# Variants of a minibinder against YafP

The target was the bacterial putative N-acetyltransferase YafP.

Target sequence: MNALPTIRRIRPDDLPAVIDLFRDTVRRVNARDYSHEQVTTWAPDEVDPARWATILDPSRFAVVAESDGLLAGFADLEPDGHVDRFFVHADRQRSGVGRALMTALLAEAARLALPRVFSEVSITARPFFESQGFAVLAEQQVLVRGVTFTNYRMELLLKSST

Starting binder sequence: MRELTLEELLALFRRRRDAARARGERLRFYEFIADDDASGAAALSGRGGDRLVLEAPPDITEEEKQQLARAYNAWLRDRRAAA

Computed backbone of the complex, before any changes:
């Protein structure tokens, strides 16, 4: 039985491992639901480092999950409740890492008194987000460099109890 | 055959959307990500200043998607050049 993951804030030194985890997960996990062309468009060999550096923006609540000293996942929450990135290492699927990341994001959303959390969720991740109480608002088509992807606009309403 | 401007394409799609809605047809959302902005991560995020999101009828063709994408990217370039 693996130890529960530790959640901590992202650091600049994490960025190479975060990008590698993203690419590996898209290519190994999301490939279940997306074509090879879609996967290589989403997670190319060369990513835009300036785009990825935005995860370090101090206005975001960006966290990594560590397990046994290795990066097991990462996620971020923007100030308005948007989950921009949410990834679990391909070898750590269904091991509690996703729940640990989501728990951290929802705790921060509660601290900020946000009315909801929302995201554009992949086909692959939709069952997990539904298990966390998110509802599908819409199916959408995303066009990226000539390639069309299906994903889902999803939200979780965060209502303060009176 | 002339390429339509972004404004002309959006007007066309809105008319088709409204007609489809009147027929009770299921509508779809489309997100167009700028060519230089496609590193968006887990969800191909709809957040960011350079994305176009629209509700449209489900019958948009691949050619219409490509034309809209080209028009959107051209419009963005013109706005950036004017700033």
């Amino acid at each position: 039985m693996n130890a529960l993951p530790t959640i901590r804030r992202i650091r600049p030194d994490d960025l190479p491992a975060v990008i590698d985890l993203f690419r590996d997960t898209v290519r190994r996990v999301n490939a279940r639901d997306y074509s090879h062309e879609q996967v290589t468009t989403w997670a190319p060999d060369e990513v835009d480092p300036a785009r990825w550096a935005t995860i370090l923006d101090p206005s975001r609540f960006a966290v990594v999950a560590e397990s046994d000293g290795l990066l097991a996942g990462f996620a971020d929450l923007e100030p308005d409740g948007h989950v921009d990135r949410f990834f679990v290492h391909a070898d750590r699927q269904r091991s509690g890492v996703g729940r640990a990341l989501m728990t951290a994001l929802l705790a921060e959303a509660a601290r900020l008194a946000l009315p909801r959390v929302f995201s554009e969720v992949s086909i692959t991740a939709r069952p997990f987000f539904e298990s966390q109480g998110f509802a599908v608002l819409a199916e959408q088509q995303v066009l990226v460099r000539g390639v069309t992807f299906t994903n889902y606009r999803m939200e979780l309403l965060l209502k303060s109890s009176t | 055959m002339r390429e339509l401007t972004l404004e002309e394409l959006l007007a066309l799609f809105r008319r088709r959307r409204d007609a489809a809605r009147a027929r009770g047809e299921r509508l779809r959302f489309y997100e167009f990500i700028a060519d230089d902005d496609a590193s968006g991560a887990a969800a191909l995020s709809g957040r960011g200043g350079d994305r176009l999101v629209l509700e449209a009828p489900p019958d948009i063709t691949e050619e219409e998607k490509q034309q809209l994408a080209r028009a959107y990217n051209a419009w963005l370039r013109d706005r950036r050049a004017a700033a």

All structures and binding effects described here, however plausible, were predicted rather than measured.

## 1. Asp37Glu

Predicted affinity fell sharply with the binder mutation Asp37Glu. The original loop aspartate only grazed the target's Arg51, and the variant could not be placed reliably on YafP. Since the charge was unchanged, the extra side-chain length may have been responsible.

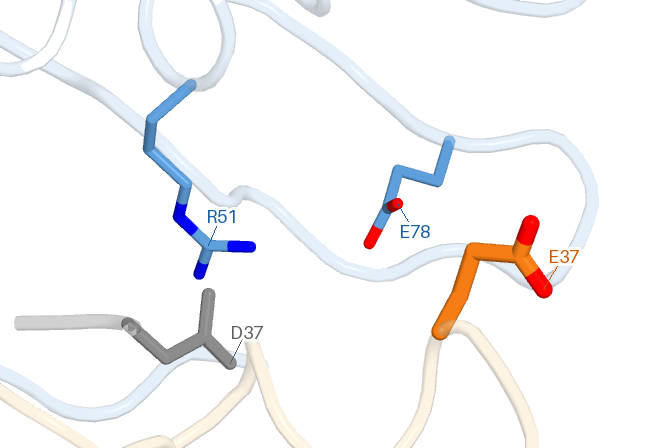
Asp37Glu laid onto the earlier pose, with the old side chain gray, the new one orange, and target residues Arg51 and Glu78 blue. The close-ups each come from a single predicted structure, whose polar contacts are dashed; a bond that most other predictions lack is treated as absent in the text.

## 2. Asp37Lys

Asp37Lys was also a poorer predicted binder than the starting design. Its binding position was uncertain. Lysine might repel the target's Arg51, but glutamate had fared worse still, so a preference for a short side chain would better explain both results.

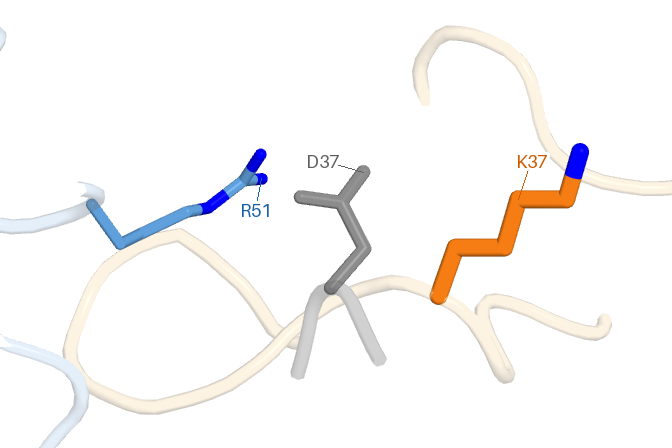
Asp37Lys, shown with target Arg51.

## 3. Arg28Asn

With Arg28Asn, computed binding went far down. The binder's arginine lay in a loop just before the first strand, brushing target Glu139 and Gln141. The variant had no dependable pose, perhaps because neutral asparagine gave up a loose attraction to the glutamate.

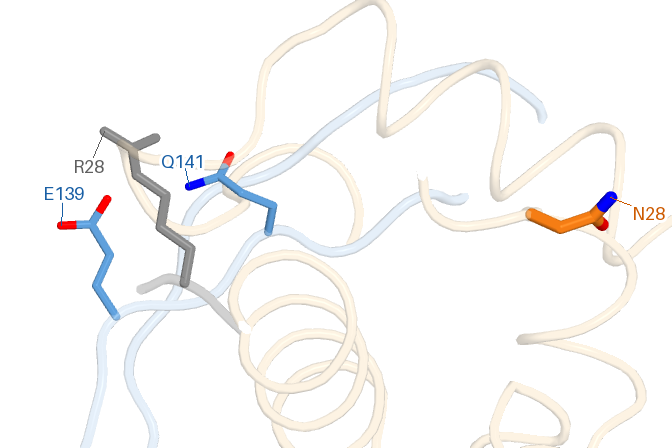
Arg28Asn laid onto the earlier pose, with target Glu139 and Gln141.

## 4. Gly40Gln

Gly40Gln made the modelled interaction much weaker. This binder loop glycine had only marginal contact with target Trp42, and no clear complex emerged after its replacement. The loop may have needed glycine's small size or backbone freedom.

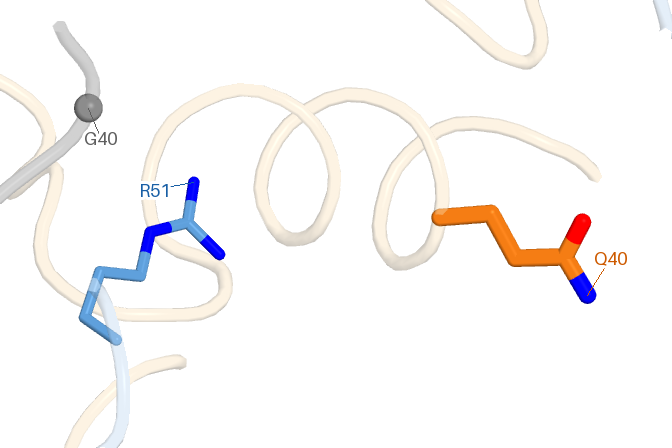
Gly40Gln laid onto the earlier pose, with target Arg51.

## 5. Tyr30His

Predicted affinity fell with Tyr30His. The tyrosine, in the binder's first strand, had rested against target Gln141, whereas the variant's placement was unresolved. Histidine's smaller, more polar ring probably offered less packing surface.

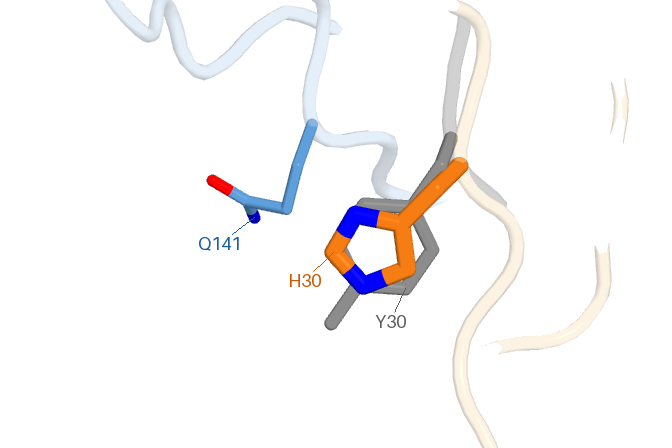
Tyr30His, shown with target Gln141.

## 6. Asp35Ala

Asp35Ala gave a far poorer predicted binder. The loop aspartate had just reached target Arg145, and the alanine variant lacked a reliable pose. So slight a contact hardly explained the loss, although aspartate may have supplied charge attraction or shaped the loop.

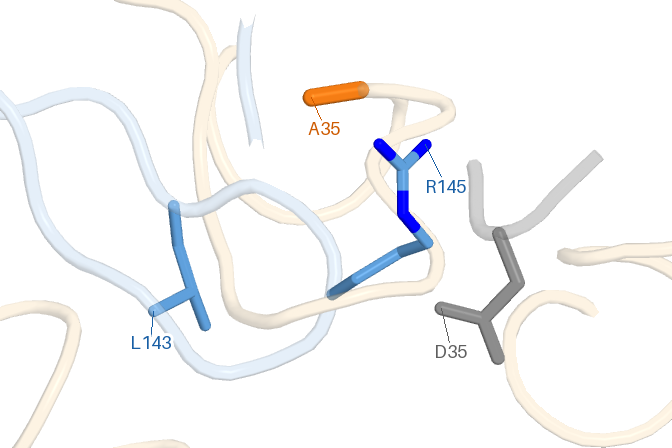
Asp35Ala laid onto the earlier pose, with target Leu143 and Arg145.

## 7. Gly46Tyr

Computed binding went down with Gly46Tyr. The binder's loop glycine had skimmed target Glu120, and the variant settled into no convincing position. A bulky ring may not have fitted where the backbone approached the target.

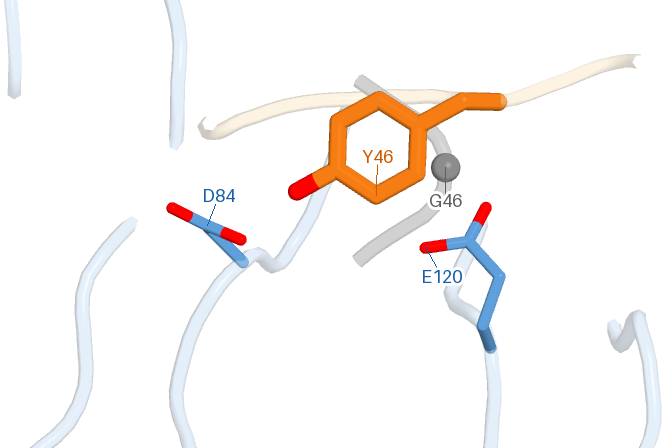
Gly46Tyr, shown with target Asp84 and Glu120.

## 8. Gln66Ile

Gln66Ile left predicted affinity about the same and was not kept. In the binder's second helix, glutamine had hydrogen-bonded to the backbone of target Gly146. Isoleucine made no lasting contact, while binder Glu31 gained packing against target Gln140. The hydrogen bond was apparently dispensable, or its loss was offset.

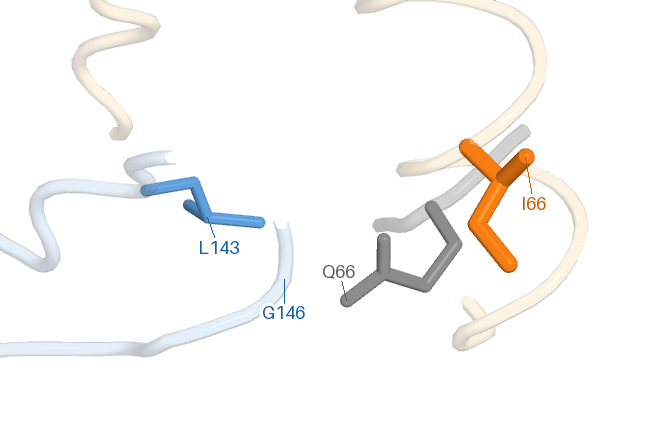
Gln66Ile, shown with target Leu143 and Gly146.

## 9. Tyr30Gln

The modelled interaction became much weaker with Tyr30Gln. Where tyrosine had leaned on target Gln141, glutamine left the binding arrangement uncertain. The order of tyrosine, then histidine, then glutamine suggested that this strand position favored a large aromatic ring.

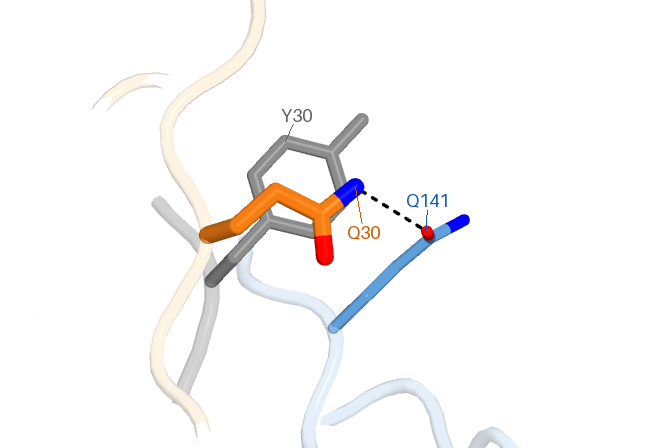
Tyr30Gln, shown with target Gln141.

## 10. Ala42Arg

Ala42Arg lowered predicted affinity greatly, leaving the starting sequence as the best design so far. This binder loop alanine had no persistent target contact, and the variant could not be positioned with confidence. The contacts offered no explanation.

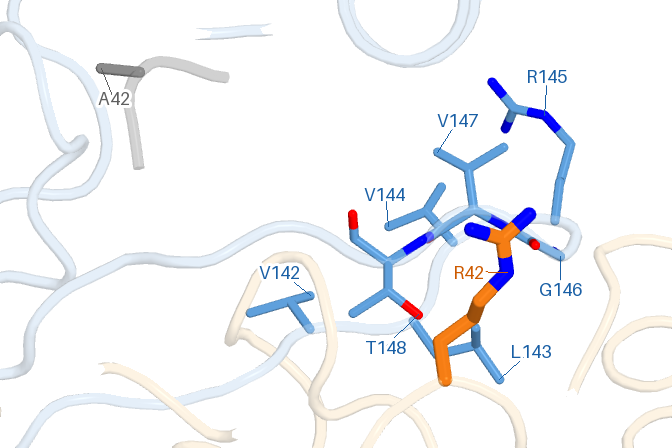
Ala42Arg laid onto the earlier pose, with target residues Val142 through Thr148.

## 11. Ile33Val

Predicted affinity rose with Ile33Val, which became the best design so far. In the binder's first strand, isoleucine had packed against target Val142 and Val144 and formed a backbone hydrogen bond with Leu143. Valine gave up the Val142 contact but kept the others, and binder Arg28 gained packing against target Glu139. Both side chains are β-branched and suit a strand, so the smaller one may simply have fitted more easily.

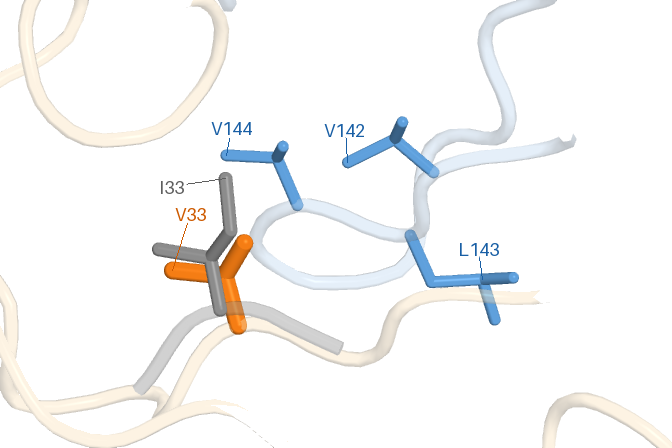
Ile33Val, shown with target Val142, Leu143 and Val144.

## 12. Ala43Pro

Adding Ala43Pro strengthened the modelled interaction, and the mutation was carried forward. The loop alanine had scarcely reached target Val142 and Val144, whereas proline nestled against Trp42 and Val144. Its ring probably added nonpolar contact and stiffened the loop, outweighing the lost packing between binder Ser39 and target Arg51.

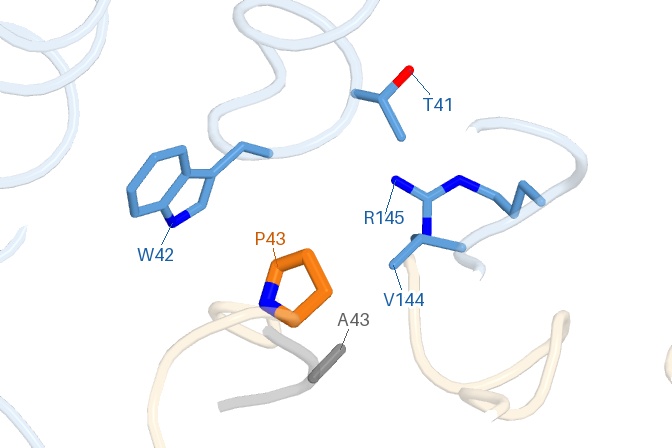
Ala43Pro, shown with target Thr41, Trp42, Val144 and Arg145.

## 13. Asp35Tyr

Asp35Tyr sent computed binding far below that of the best design so far. Aspartate had lightly touched target Arg145, but the pose now shifted and tyrosine formed a backbone hydrogen bond with target Leu143. Binder Glu31 moved to target Ala138 and Glu139, while binder Arg28 and Phe29 lost packing contacts. The strand appeared to have slid into a less favorable alignment. As with alanine, removing aspartate may have unsettled the adjoining loop.

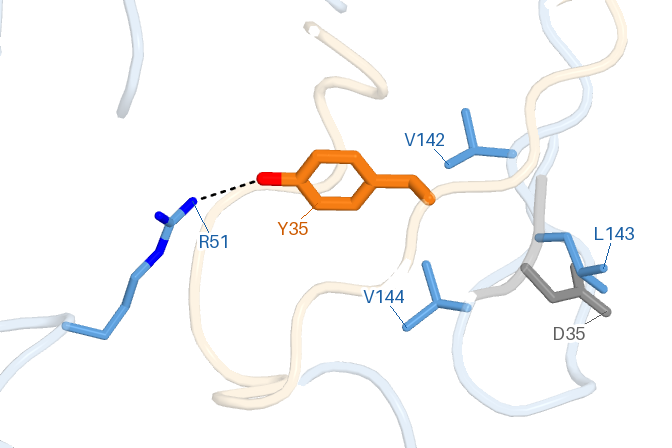
Asp35Tyr with the old binder laid onto the new pose, showing target Arg51, Val142, Leu143 and Val144.

## 14. Val33Pro

Val33Pro was a poorer predicted binder, so valine stayed. Proline touched target Val142 but lost valine's packing against Val144 and its backbone hydrogen bond with Leu143. Binder Lys65 also lost its packing against that leucine. Proline has no backbone amide hydrogen to donate, which likely disrupted strand pairing.

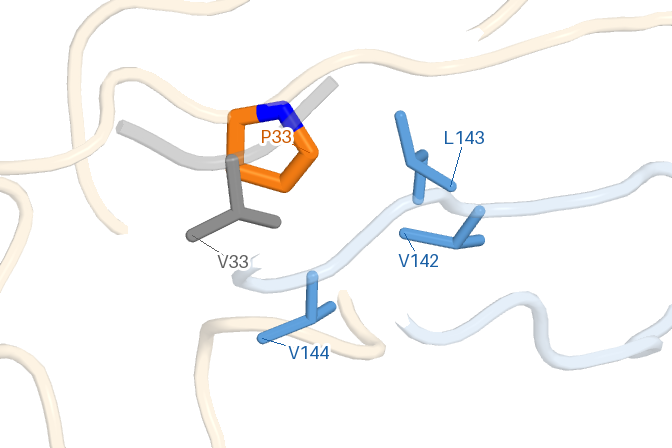
Val33Pro, shown with target Val142, Leu143 and Val144.

## 15. Phe32Val

Computed binding went up with Phe32Val, and the mutation was retained. The binder's phenylalanine had lain against target Leu143, which valine hardly reached, while binder Ala41 gained packing against target Trp52. Valine's preference for strands, or the removal of bulk, may have helped the binder seat itself despite the reduced local contact.

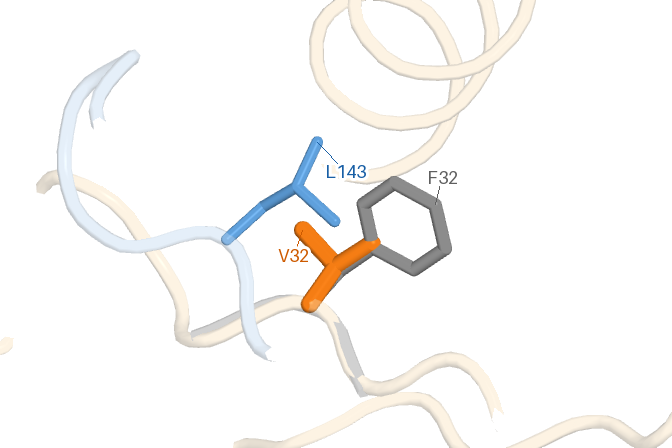
Phe32Val, shown with target Leu143.

## 16. Glu31Val

Glu31Val raised predicted affinity and became the best design so far. Glutamate had hydrogen-bonded to target Gln140, packed against Val142 and paired its backbone with Gln141 and Leu143. Valine only brushed Gln141 and Leu143. Meanwhile, binder Arg28 exchanged its packing and its salt bridge to target Glu139 for a backbone hydrogen bond with that residue, and binder Phe29 settled against target Glu139 and Gln141. These changes suggested that the gain came from a realigned strand more than from valine's own contacts.

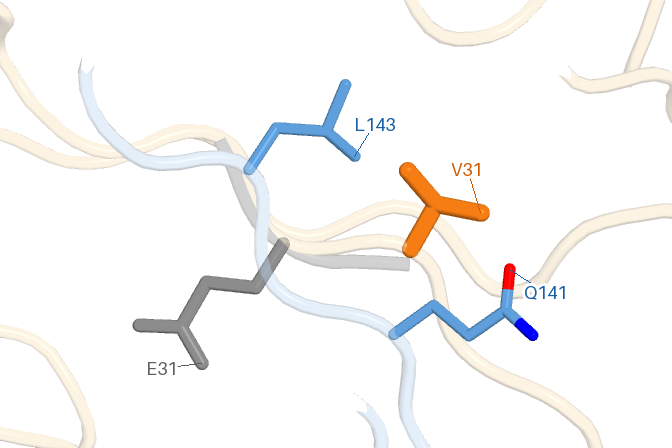
Glu31Val with the old binder laid onto the new pose, showing target Gln141 and Leu143.

## 17. Ala69Gly

The modelled interaction was essentially unchanged by Ala69Gly, which was not adopted. Removing the methyl group from the binder's second helix left only a faint contact with target Leu143. Binder Val33 gained packing against that leucine, perhaps offsetting this and other losses, including the hydrogen bond from binder Gly46 to target Glu120.

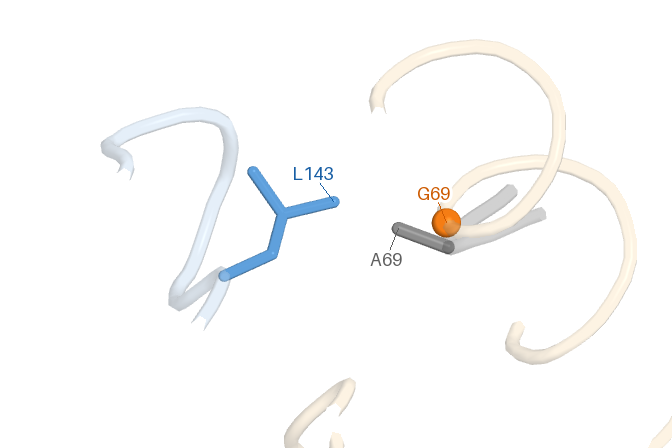
Ala69Gly, shown with target Leu143.

## 18. Leu44Ile

Computed binding held about level with Leu44Ile, and leucine was kept. Both loop residues packed against target Trp42, Val142 and Phe149 and made a backbone hydrogen bond to Asn151. Isoleucine also reached target Val144, but binder Pro43 lost its packing there and against Trp42. This hydrophobic patch seemed to accept either isomer.

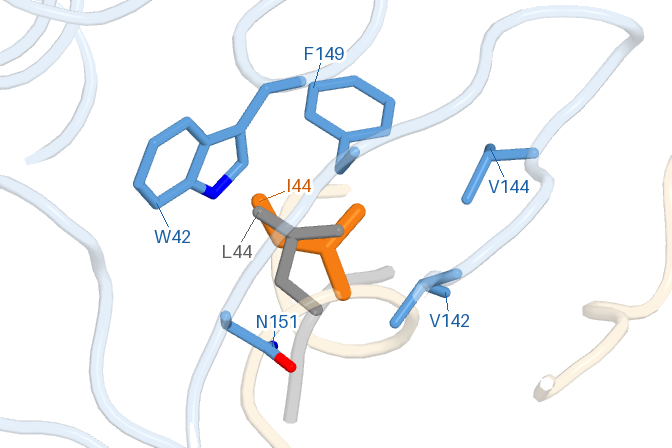
Leu44Ile, shown with target Trp42, Val142, Val144, Phe149 and Asn151.

## The final design and what YafP favored

The best design overall combined Ile33Val, Ala43Pro, Phe32Val and Glu31Val, and was a far better predicted binder than the start.

Final binder sequence: MRELTLEELLALFRRRRDAARARGERLRFYVVVADDDASGAAPLSGRGGDRLVLEAPPDITEEEKQQLARAYNAWLRDRRAAA

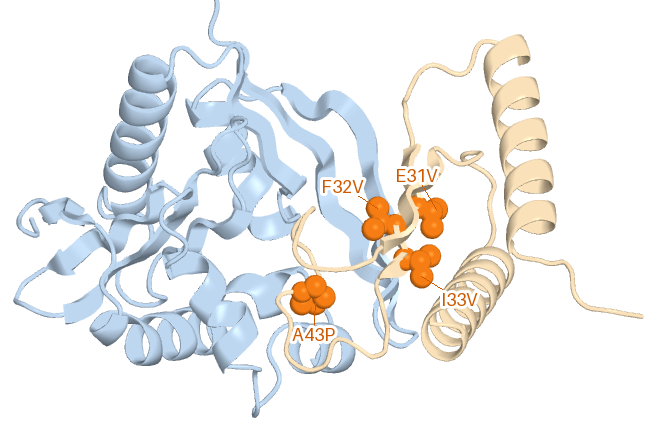
The final complex, with the target pale blue, the binder pale orange and the side chains that differ from the start as orange spheres.

The predictions favored a binder strand paired with target residues Glu139 to Leu143. In the confidently modelled final complex, this strand had shifted by one residue, so binder Tyr30, Val32 and Ala34 took over the pairing first made by positions 29, 31 and 33. Tyr30 lay against target Ala138, Gln140 and Arg153, Val32 against Gln140 and Val142, and Ala34 against Val144. The preferred pattern was a large aromatic residue at 30, tested only before the shift, followed by compact valines at 31 to 33.

In the binder's loop, the models favored proline at 43 and a branched hydrophobic residue at 44 to cover target Trp42, Val142, Val144 and Phe149. Binder Arg47, which was never varied, supplied positive charge for salt bridges with target Glu78 and Asp80. Binder helix positions 66 and 69 tolerated the mutations tried.

The predictions argued against proline within the pairing strand, bulky replacements for binder Gly40, Ala42 or Gly46, and the loss of binder Arg28, Asp35 or Asp37, even though these loop residues initially made little or no contact with YafP.